# Swaps in a nanobody against a Spirosoma DUF4279 domain-containing protein

The target, a DUF4279 domain-containing protein from Spirosoma (possibly one domain of it): MKREICYLNTDLNLIAPYDLAPLAQALVAHGVLFSLYVGPYQNGLWSATFETSGSSSEPDLTIGVMLMAIDGLDEPSRKLWAACTRREFDIGYECGDEPRVFSQHLSTTILARIAGVGARVVLTLYAANPHSGSKLDEK

The starting nanobody, numbered sequentially rather than by an antibody scheme: QVQLQESGGGLVQPGGSLRLSCAASGFTSSILAMRWYRQAPGEEREFVAFILWSTGKTNYADSVKGRFTISRDNGKNTLYLQMNSLKPEDTAVYFCVARLEDKRLSWGQGTQVTVSS

Computed backbone of the complex, before any changes:
């Protein structure tokens, strides 16, 4: 049975030269984002990783929900956001044997909002394991 | 690697209750968060409940809030979903999912929940 490429989720990743706990608390304040990690990173930097609790099957909608949390930051938190050295939406897929060609679209509205908050998009593709199935594994 | 095994599904009448379990085994120290999803035939997968593994902080889909409770057992690496006041629209296959350190997800096989009179 052939395994199909599977959208995993989208992470919001931040890197900063300062403790990200205050910004993380502001980002999670409305219950839309959840912090998976907030803490030290290499070389004196700090990192934070967030996901939504509920995800759709596509990154456009997930990023839209994340952008609502970012748009809701107050002025002090918005300054902390702007001072991050890395701001990215990291879209994750587990690759499979099918389809031979896979296409995923982000809407022009979402792309403009991503750029407007000074974030980049990352695609993280995990190669298929010959001995494991898709995201919903052929159970 | 992390392996997940669901149990506790079945047939129940409207208004009834079920408790789903999800046993995690393997390299469970890599788990950052766990979720329940559900999927009815011909429909998209739907988020149900979320728990941060380290703190126990939770969140729920609006459609189940107040009726379902996600929890974990620290000593057993087991995730639970207590489902109360069940409705026919809760009928679906329920999956547990672990989010791991390396952005990977591990999915269980699913357990069927059927709510009908």
């Amino acid at each position: 049975m052939k395994r199909e490429i599977c959208y995993l989720n989208t992470d919001l990743n931040l890197i900063a030269p300062y403790d990200l706990a205050p910004l993380a608390q502001a980002l999670v304040a409305h219950g839309v984002l959840f912090s998976l990690y907030v803490g030290p990173y290499q070389n004196g930097l700090w990192s934070a990783t967030f996901e939504t609790s509920g995800s759709s099957s596509e990154p456009d909608l997930t990023i839209g929900v994340m952008l609502m949390a970012i748009d809701g930051l107050d002025e002090p938190s918005r300054k902390l956001w702007a001072a991050c050295t890395r701001r990215e939406f990291d879209i994750g897929y587990e690759c499979g044997d099918e389809p031979r060609v896979f296409s995923q679209h982000l809407s022009t509205t979402i792309l403009a909002r991503i750029a407007g908050v000074g974030a980049r998009v990352v695609l993280t593709l995990y190669a298929a394991n010959p001995h494991s199935g898709s995201k919903l594994d052929e159970k | 690697q992390v392996q997940l095994q669901e149990s506790g599904g079945g047939l129940v009448q409207p208004g009834g209750s079920l408790r789903l379990s999800c046993a995690a085994s393997g390299f469970t120290s890599s788990i950052l968060a766990m979720r329940w999803y559900r999927q009815a035939p011909g429909e998209e997968r739907e988020f149900v409940a979320f728990i941060l593994w380290s703190t126990g902080k939770t969140n729920y889909a609006d459609s189940v809030k107040g009726r379902f409770t996600i929890s974990r057992d620290n000593g057993k690496n087991t995730l639970y979903l207590q489902m109360n006041s069940l409705k026919p629209e809760d009928t679906a296959v329920y999956f547990c999912v672990a989010r791991l350190e390396d952005k990977r997800l591990s999915w269980g096989q699913g357990t069927q929940v059927t709510v009908s009179s």

Every structure and outcome here came from prediction, and none from experiment.

Trial 1. For the variant with D to G at position 102 and L to F at position 105, predicted affinity improved. In the binder's CDR3, G102 gave up a backbone hydrogen bond to target Y126, while F105 lay against target L8, as the leucine had. A larger hydrophobic face may have helped, but the contacts showed no clear gain. This became the incumbent.

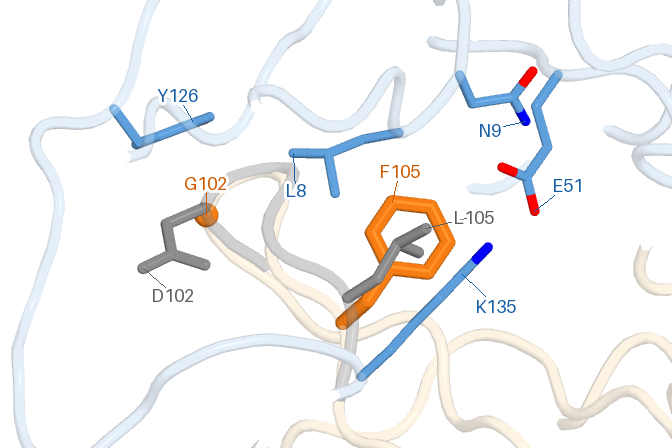
L to F at 105 and D to G at 102 near target L8, N9 and Y126, with old side chains gray, new ones orange and target residues blue. These views use one predicted model apiece and draw its polar contacts as dashes; the text follows the consensus of the predictions, so the two can differ.

Trial 2. The takeaway for A to L at position 33, F to W at position 50 and K to Y at position 103: predicted binding deteriorated sharply. No reliable pose emerged. The binder's A33 had grazed target L36 and E51, F50 had rested on target F34 and S53, and K103 had paired with target D90. Crowding or the lost charge could have been responsible.

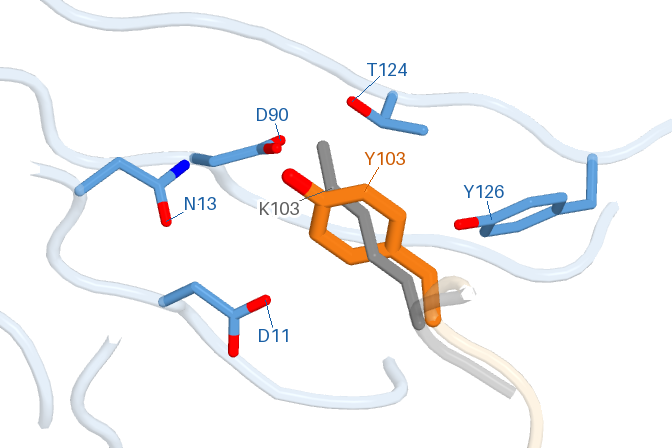
K to Y at 103, laid onto the earlier pose, near target D11, D90 and Y126.

Trial 3. Swapping R to H at position 99 and F to Y at position 105 made the nanobody bind far worse in the model. In CDR3, R99 had formed salt bridges with target D11 and E51; the shorter, mostly neutral histidine kept only the contact with target L36. Y105 hydrogen-bonded to target E51, but the pose shifted. I suspect the missing salt bridges.

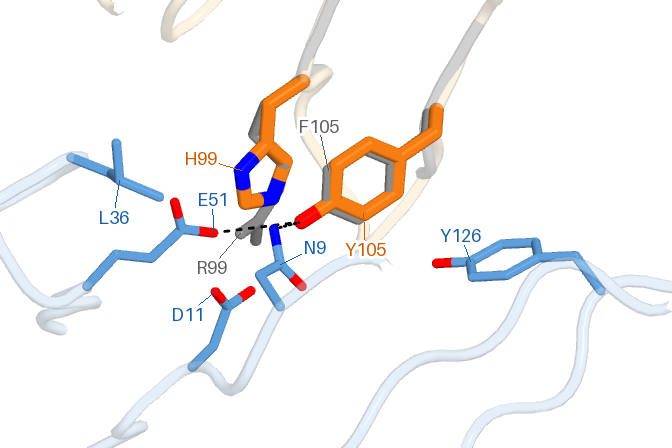
F to Y at 105 and R to H at 99 near target D11, L36 and E51, with the old binder laid onto the new pose.

Trial 4. Upon swapping R to S at position 35 and F to V at position 105, the complex was predicted to form far less readily. R35 in CDR1 had paired with target E51 and hydrogen-bonded to the backbone of target T52 and S53. Serine held no steady contact, V105 only brushed target N9, and the binder docked differently.

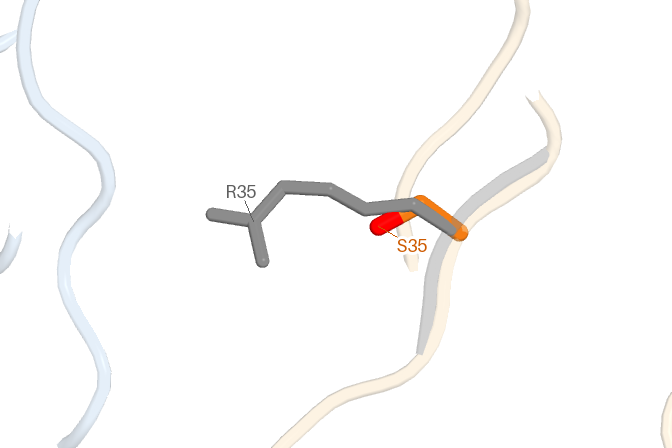
R to S at 35, with the old binder laid onto the new pose and no target residue close enough to draw.

Trial 5. With G to M at position 102 and K to I at position 103, computed affinity improved. Both new residues only skimmed target Y126, and the salt bridge from 103 to target D90 vanished. The pose shifted, however, letting the binder's R104 contact target L8, hydrogen-bond to N9 and pair with D11. The benefit was plausibly indirect, through a resettled CDR3. This became the incumbent.

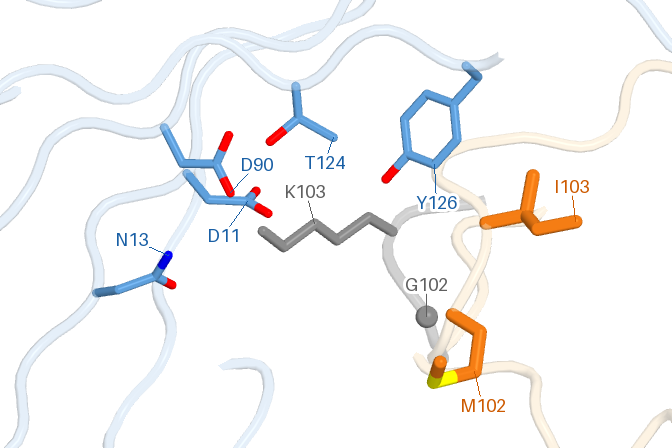
K to I at 103 and G to M at 102 near target D11, D90 and Y126.

Trial 6. For F to D at position 27, A to R at position 33 and R to N at position 104, the prediction was much weaker binding. The model could not place the binder confidently. Its R104 had made salt bridges to target D11 and D90 and hydrogen bonds to N9 and Y126, a network asparagine could hardly reproduce. F27 had no steady target contact, but either CDR1 swap might have disturbed that loop.

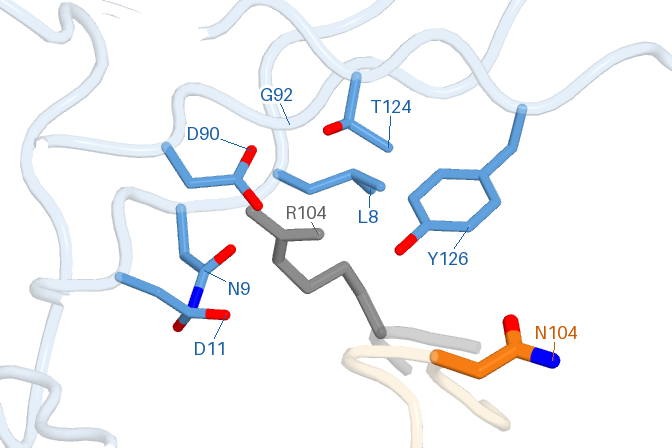
R to N at 104, laid onto the earlier pose, near target N9, D11, D90 and Y126.

Trial 7. Swapping F to D at position 27, L to H at position 52 and R to L at position 104 made modelled binding far worse. Again no dependable pose appeared. Leucine at 104 offered no charge to the target's aspartates, and histidine in CDR2 replaced a hydrophobic contact with target F34. Since this trial shared D27 with the previous one, the blame could not be pinned on position 104.

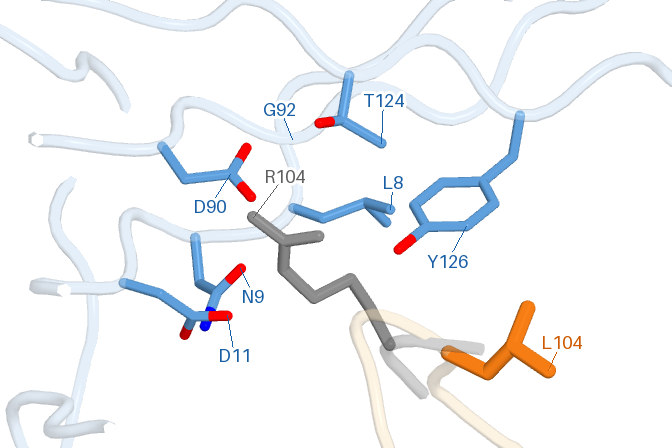
R to L at 104, laid onto the earlier pose, near target L8, D11, D90 and Y126.

Trial 8. Upon K to T at position 57, T to Q at position 58 and F to Y at position 105, the complex was predicted to form more readily. In CDR2, T57 kept the contact with target F34, while Q58 had no steady partner. Y105 still lay on target L8 and N9 and added hydrogen bonds to N9 and E51, a likely benefit of its hydroxyl; unlike in trial 3, it had R99 alongside.

As the pose shifted, the binder's M102 gained a backbone hydrogen bond to target Y126 and I103 settled against target N9 and D11, while R104 let go of both. All three swaps entered the incumbent.

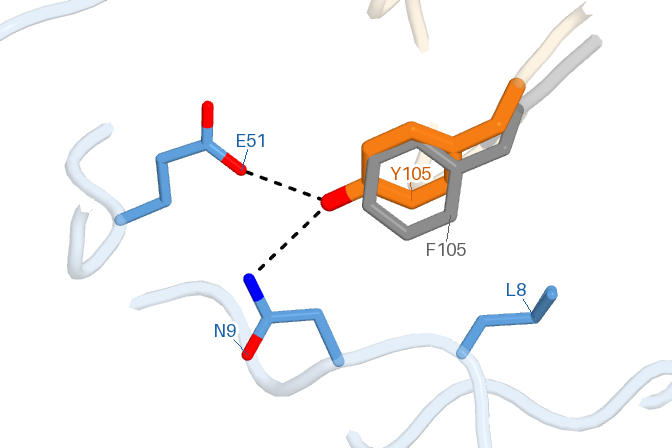
F to Y at 105 near target L8, N9 and E51.

Trial 9. For the variant with L to M at position 32, R to Y at position 35 and N to H at position 59, predicted affinity fell steeply. The binder's M32 reached target Y37 as well as L36, but Y35 offered target E51 only a hydrogen bond in place of arginine's salt bridge and backbone bonds. H59 lost the hydrogen bond to target S53. The grip on that target loop apparently loosened.

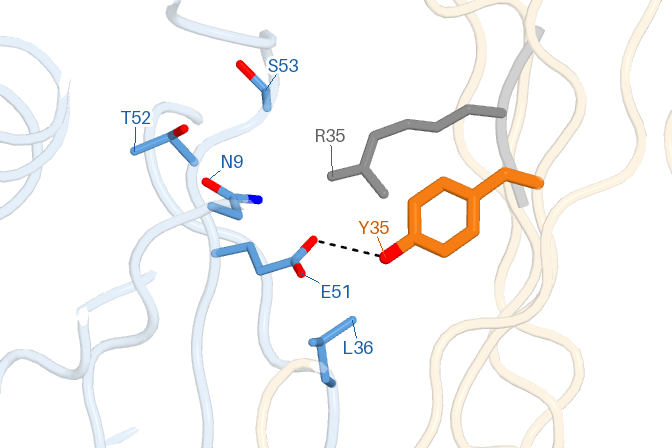
R to Y at 35 near target E51, T52 and S53.

Trial 10. The takeaway for F to G at position 50, L to K at position 52 and Y to Q at position 105: computed binding deteriorated badly. No trustworthy pose was found. The binder's F50 and L52 had covered target F34, and Y105 had covered target L8. Stripping hydrophobic surface from both patches was probably too much.

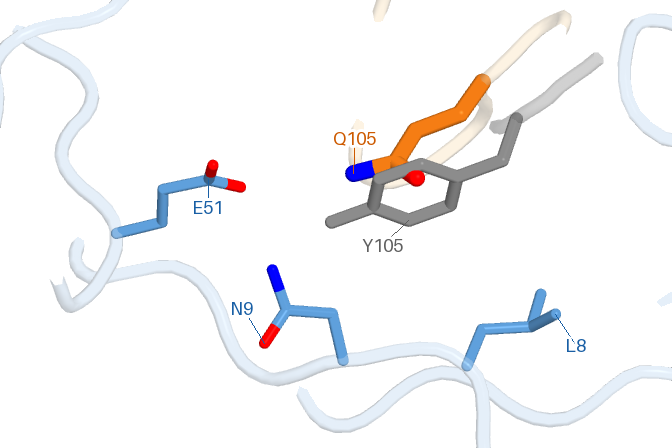
Y to Q at 105 near target L8, N9 and E51.

Trial 11. Swapping A to Y at position 33 and I to H at position 103 made the nanobody a much poorer binder in the model. Y33 hydrogen-bonded to target E51, and H103 to target N9, D90 and Y126. Yet the pose moved, and the binder's R35 lost its bonds to the backbone of target T52 and S53. The new bonds seemingly did not repay that displacement.

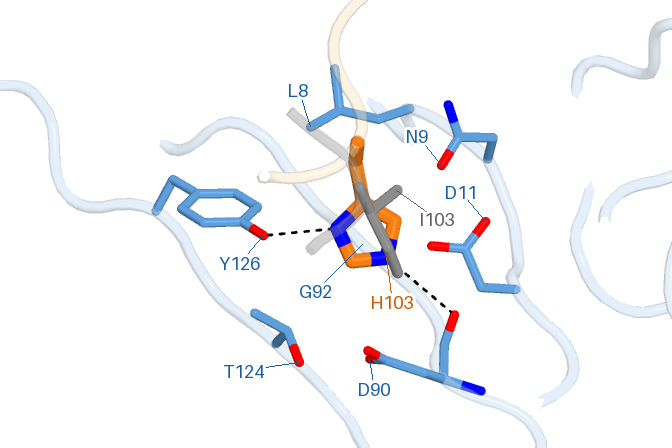
I to H at 103 near target N9, D90, G92 and Y126.

Trial 12. Upon F to I at position 50 and I to N at position 103, the modelled complex formed far less readily. The binder's I50 kept target F34 but lost S53. N103 traded isoleucine's fit against target D11, D90 and G92 for hydrogen bonds to N9 and Y126. The binder's framework F47 also left target S53 and G54, suggesting poorer seating overall.

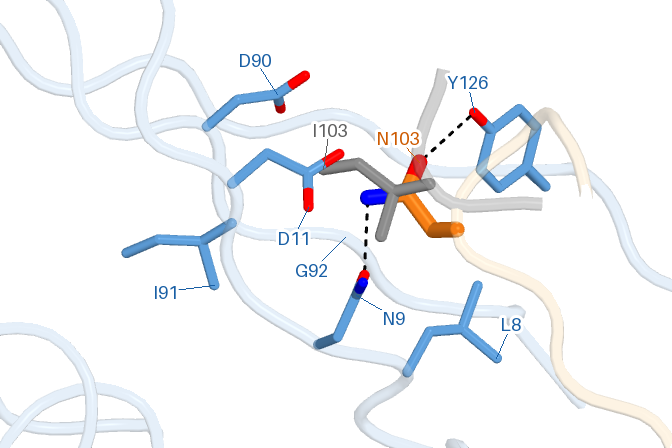
I to N at 103 near target N9, D11, D90 and Y126.

Trial 13. With F to Y at position 50, L to T at position 52 and N to Q at position 59, predicted affinity declined. In CDR2, Y50 added a hydrogen bond to target E51 and Q59 one to the backbone of target G31, but T52 scarcely reached target F34. Thinner hydrophobic cover there may have outweighed the polar gains.

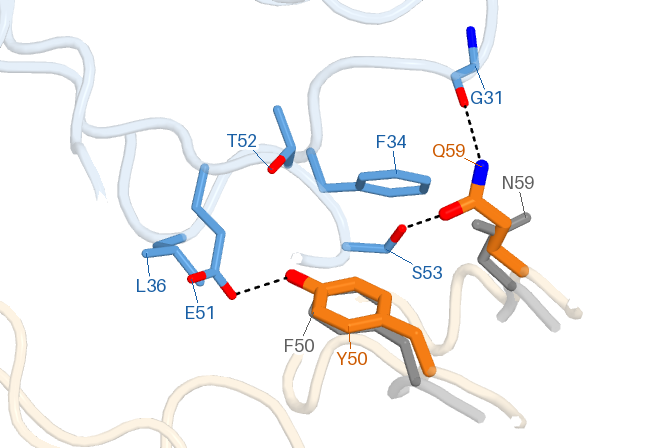
F to Y at 50 and N to Q at 59 near target G31, F34, E51 and S53.

Trial 14. For M to F at position 102 and I to L at position 103, the prediction was weaker binding. The binder's F102 retained the backbone hydrogen bond to target Y126, and L103 met target N9, D11 and D90 but missed G92. So small a difference did not clearly explain the result.

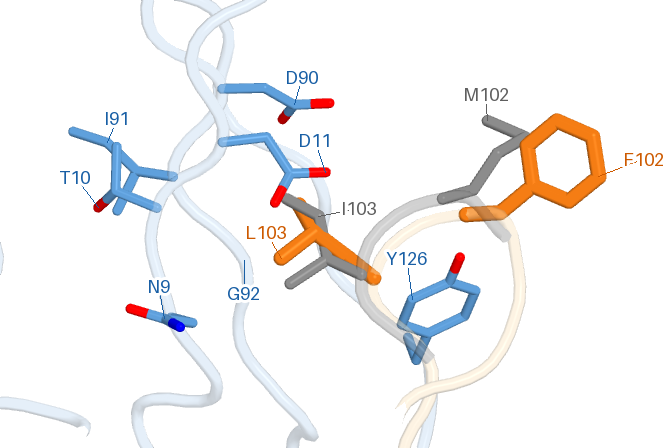
I to L at 103 and M to F at 102 near target D11, D90, G92 and Y126.

Trial 15. Swapping L to I at position 52, N to T at position 59 and R to H at position 99 made computed binding far worse. The binder's I52 and T59 largely withdrew from target F34, and T59 lost the hydrogen bond to target S53. H99 hydrogen-bonded to target D11 and E51 without forming salt bridges. Together with trial 3, this suggested that those acids needed a positive partner.

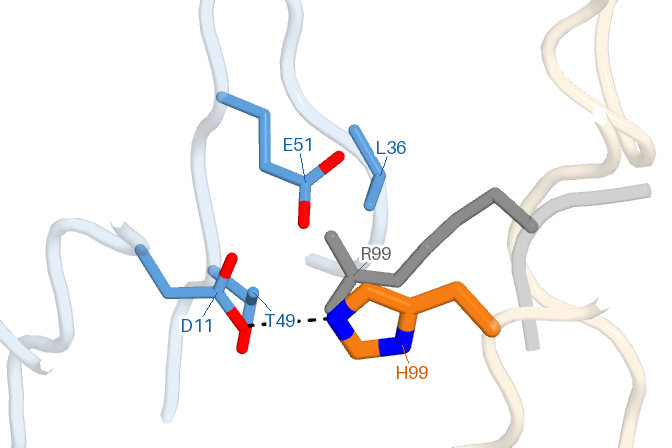
R to H at 99 near target D11, L36 and E51.

Trial 16. Upon T to S at position 57 and M to G at position 102, the complex was predicted to form less readily. Lacking threonine's methyl, the binder's S57 lost target F34, and G102 lost the backbone hydrogen bond to target Y126. Glycine had been tolerated in trial 1, but its flexibility may have suited this later CDR3 arrangement less well.

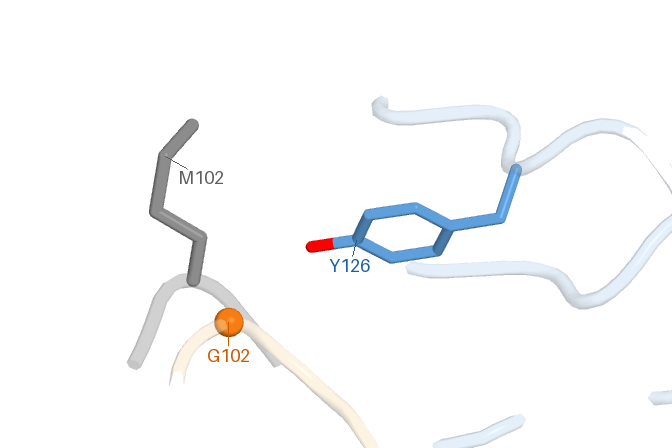
M to G at 102 near target Y126.

Trial 17. For the variant with R to N at position 35 and Y to R at position 105, predicted affinity dropped sharply. The binder's N35 made no lasting contact. R105 took over the salt bridge to target E51 and a backbone bond to T52, but abandoned target L8 and N9. Supplying the charge from CDR3 apparently could not replace the original pair of residues.

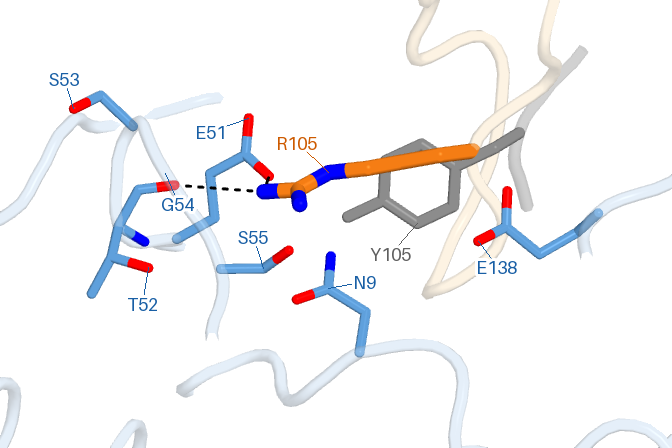
Y to R at 105 near target N9, E51, T52 and S53.

Trial 18. The takeaway for F to Q at position 50 and I to V at position 103: modelled binding deteriorated. The binder's V103 kept isoleucine's partners and added a backbone hydrogen bond to target D11. Q50 lost target S53, however, and in the shifted pose the binder's R35 and F47 released it too. That pointed toward position 50, without isolating it.

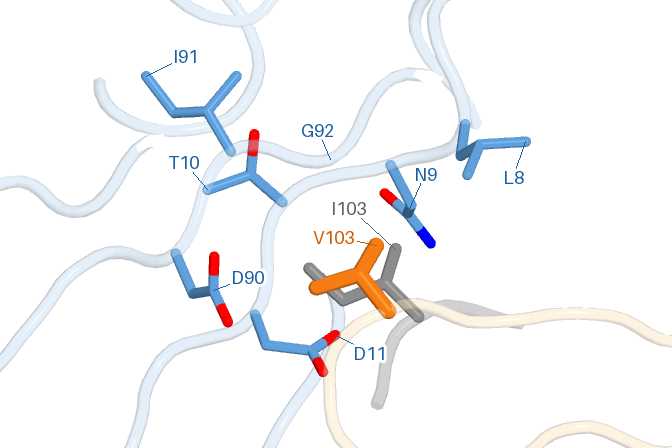
I to V at 103 near target N9, D11, D90 and G92.

The best design was the incumbent from trial 8, carrying T57, Q58, M102, I103 and Y105. It had a confidently modelled interface and was predicted to bind far better than the start.

Its sequence: QVQLQESGGGLVQPGGSLRLSCAASGFTSSILAMRWYRQAPGEEREFVAFILWSTGTQNYADSVKGRFTISRDNGKNTLYLQMNSLKPEDTAVYFCVARLEMIRYSWGQGTQVTVSS

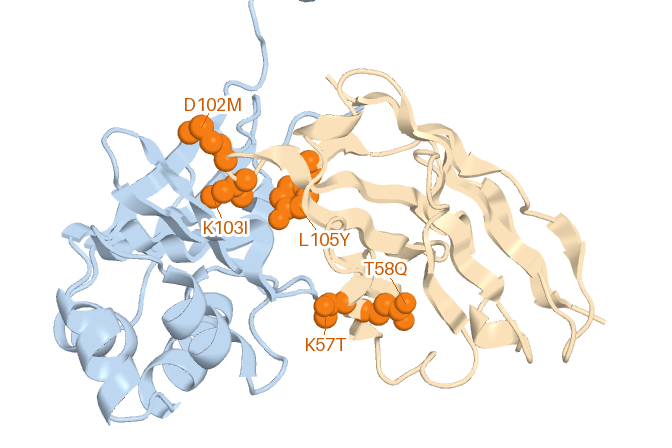
The final complex, with the target pale blue, the binder pale orange and side chains that differ from the start as orange spheres.

Because swaps always came in groups, what this target wants remains an inference. The predictions favored two binder arginines: R35, holding target E51 and the T52–S53 backbone, and R99, spanning target D11 and E51. They favored covering target F34 with the binder's F50, L52 and T57, with N59 hydrogen-bonding to target S53, F47 against S53 and G54, and L32 on L36. In CDR3, they favored a tyrosine at 105 that lay on target L8 while bonding to N9 and E51, a branched hydrophobic isoleucine at 103 against target N9, D11, D90 and G92, and M102 and R104 beside target Y126.

The predictions disfavored variants that replaced either anchoring arginine or R104, enlarged A33, altered F50 or L52, or put histidine or asparagine at 103. Extra hydrogen bonds were a poor bargain whenever they came with a looser hold on target F34 or the E51–S53 stretch.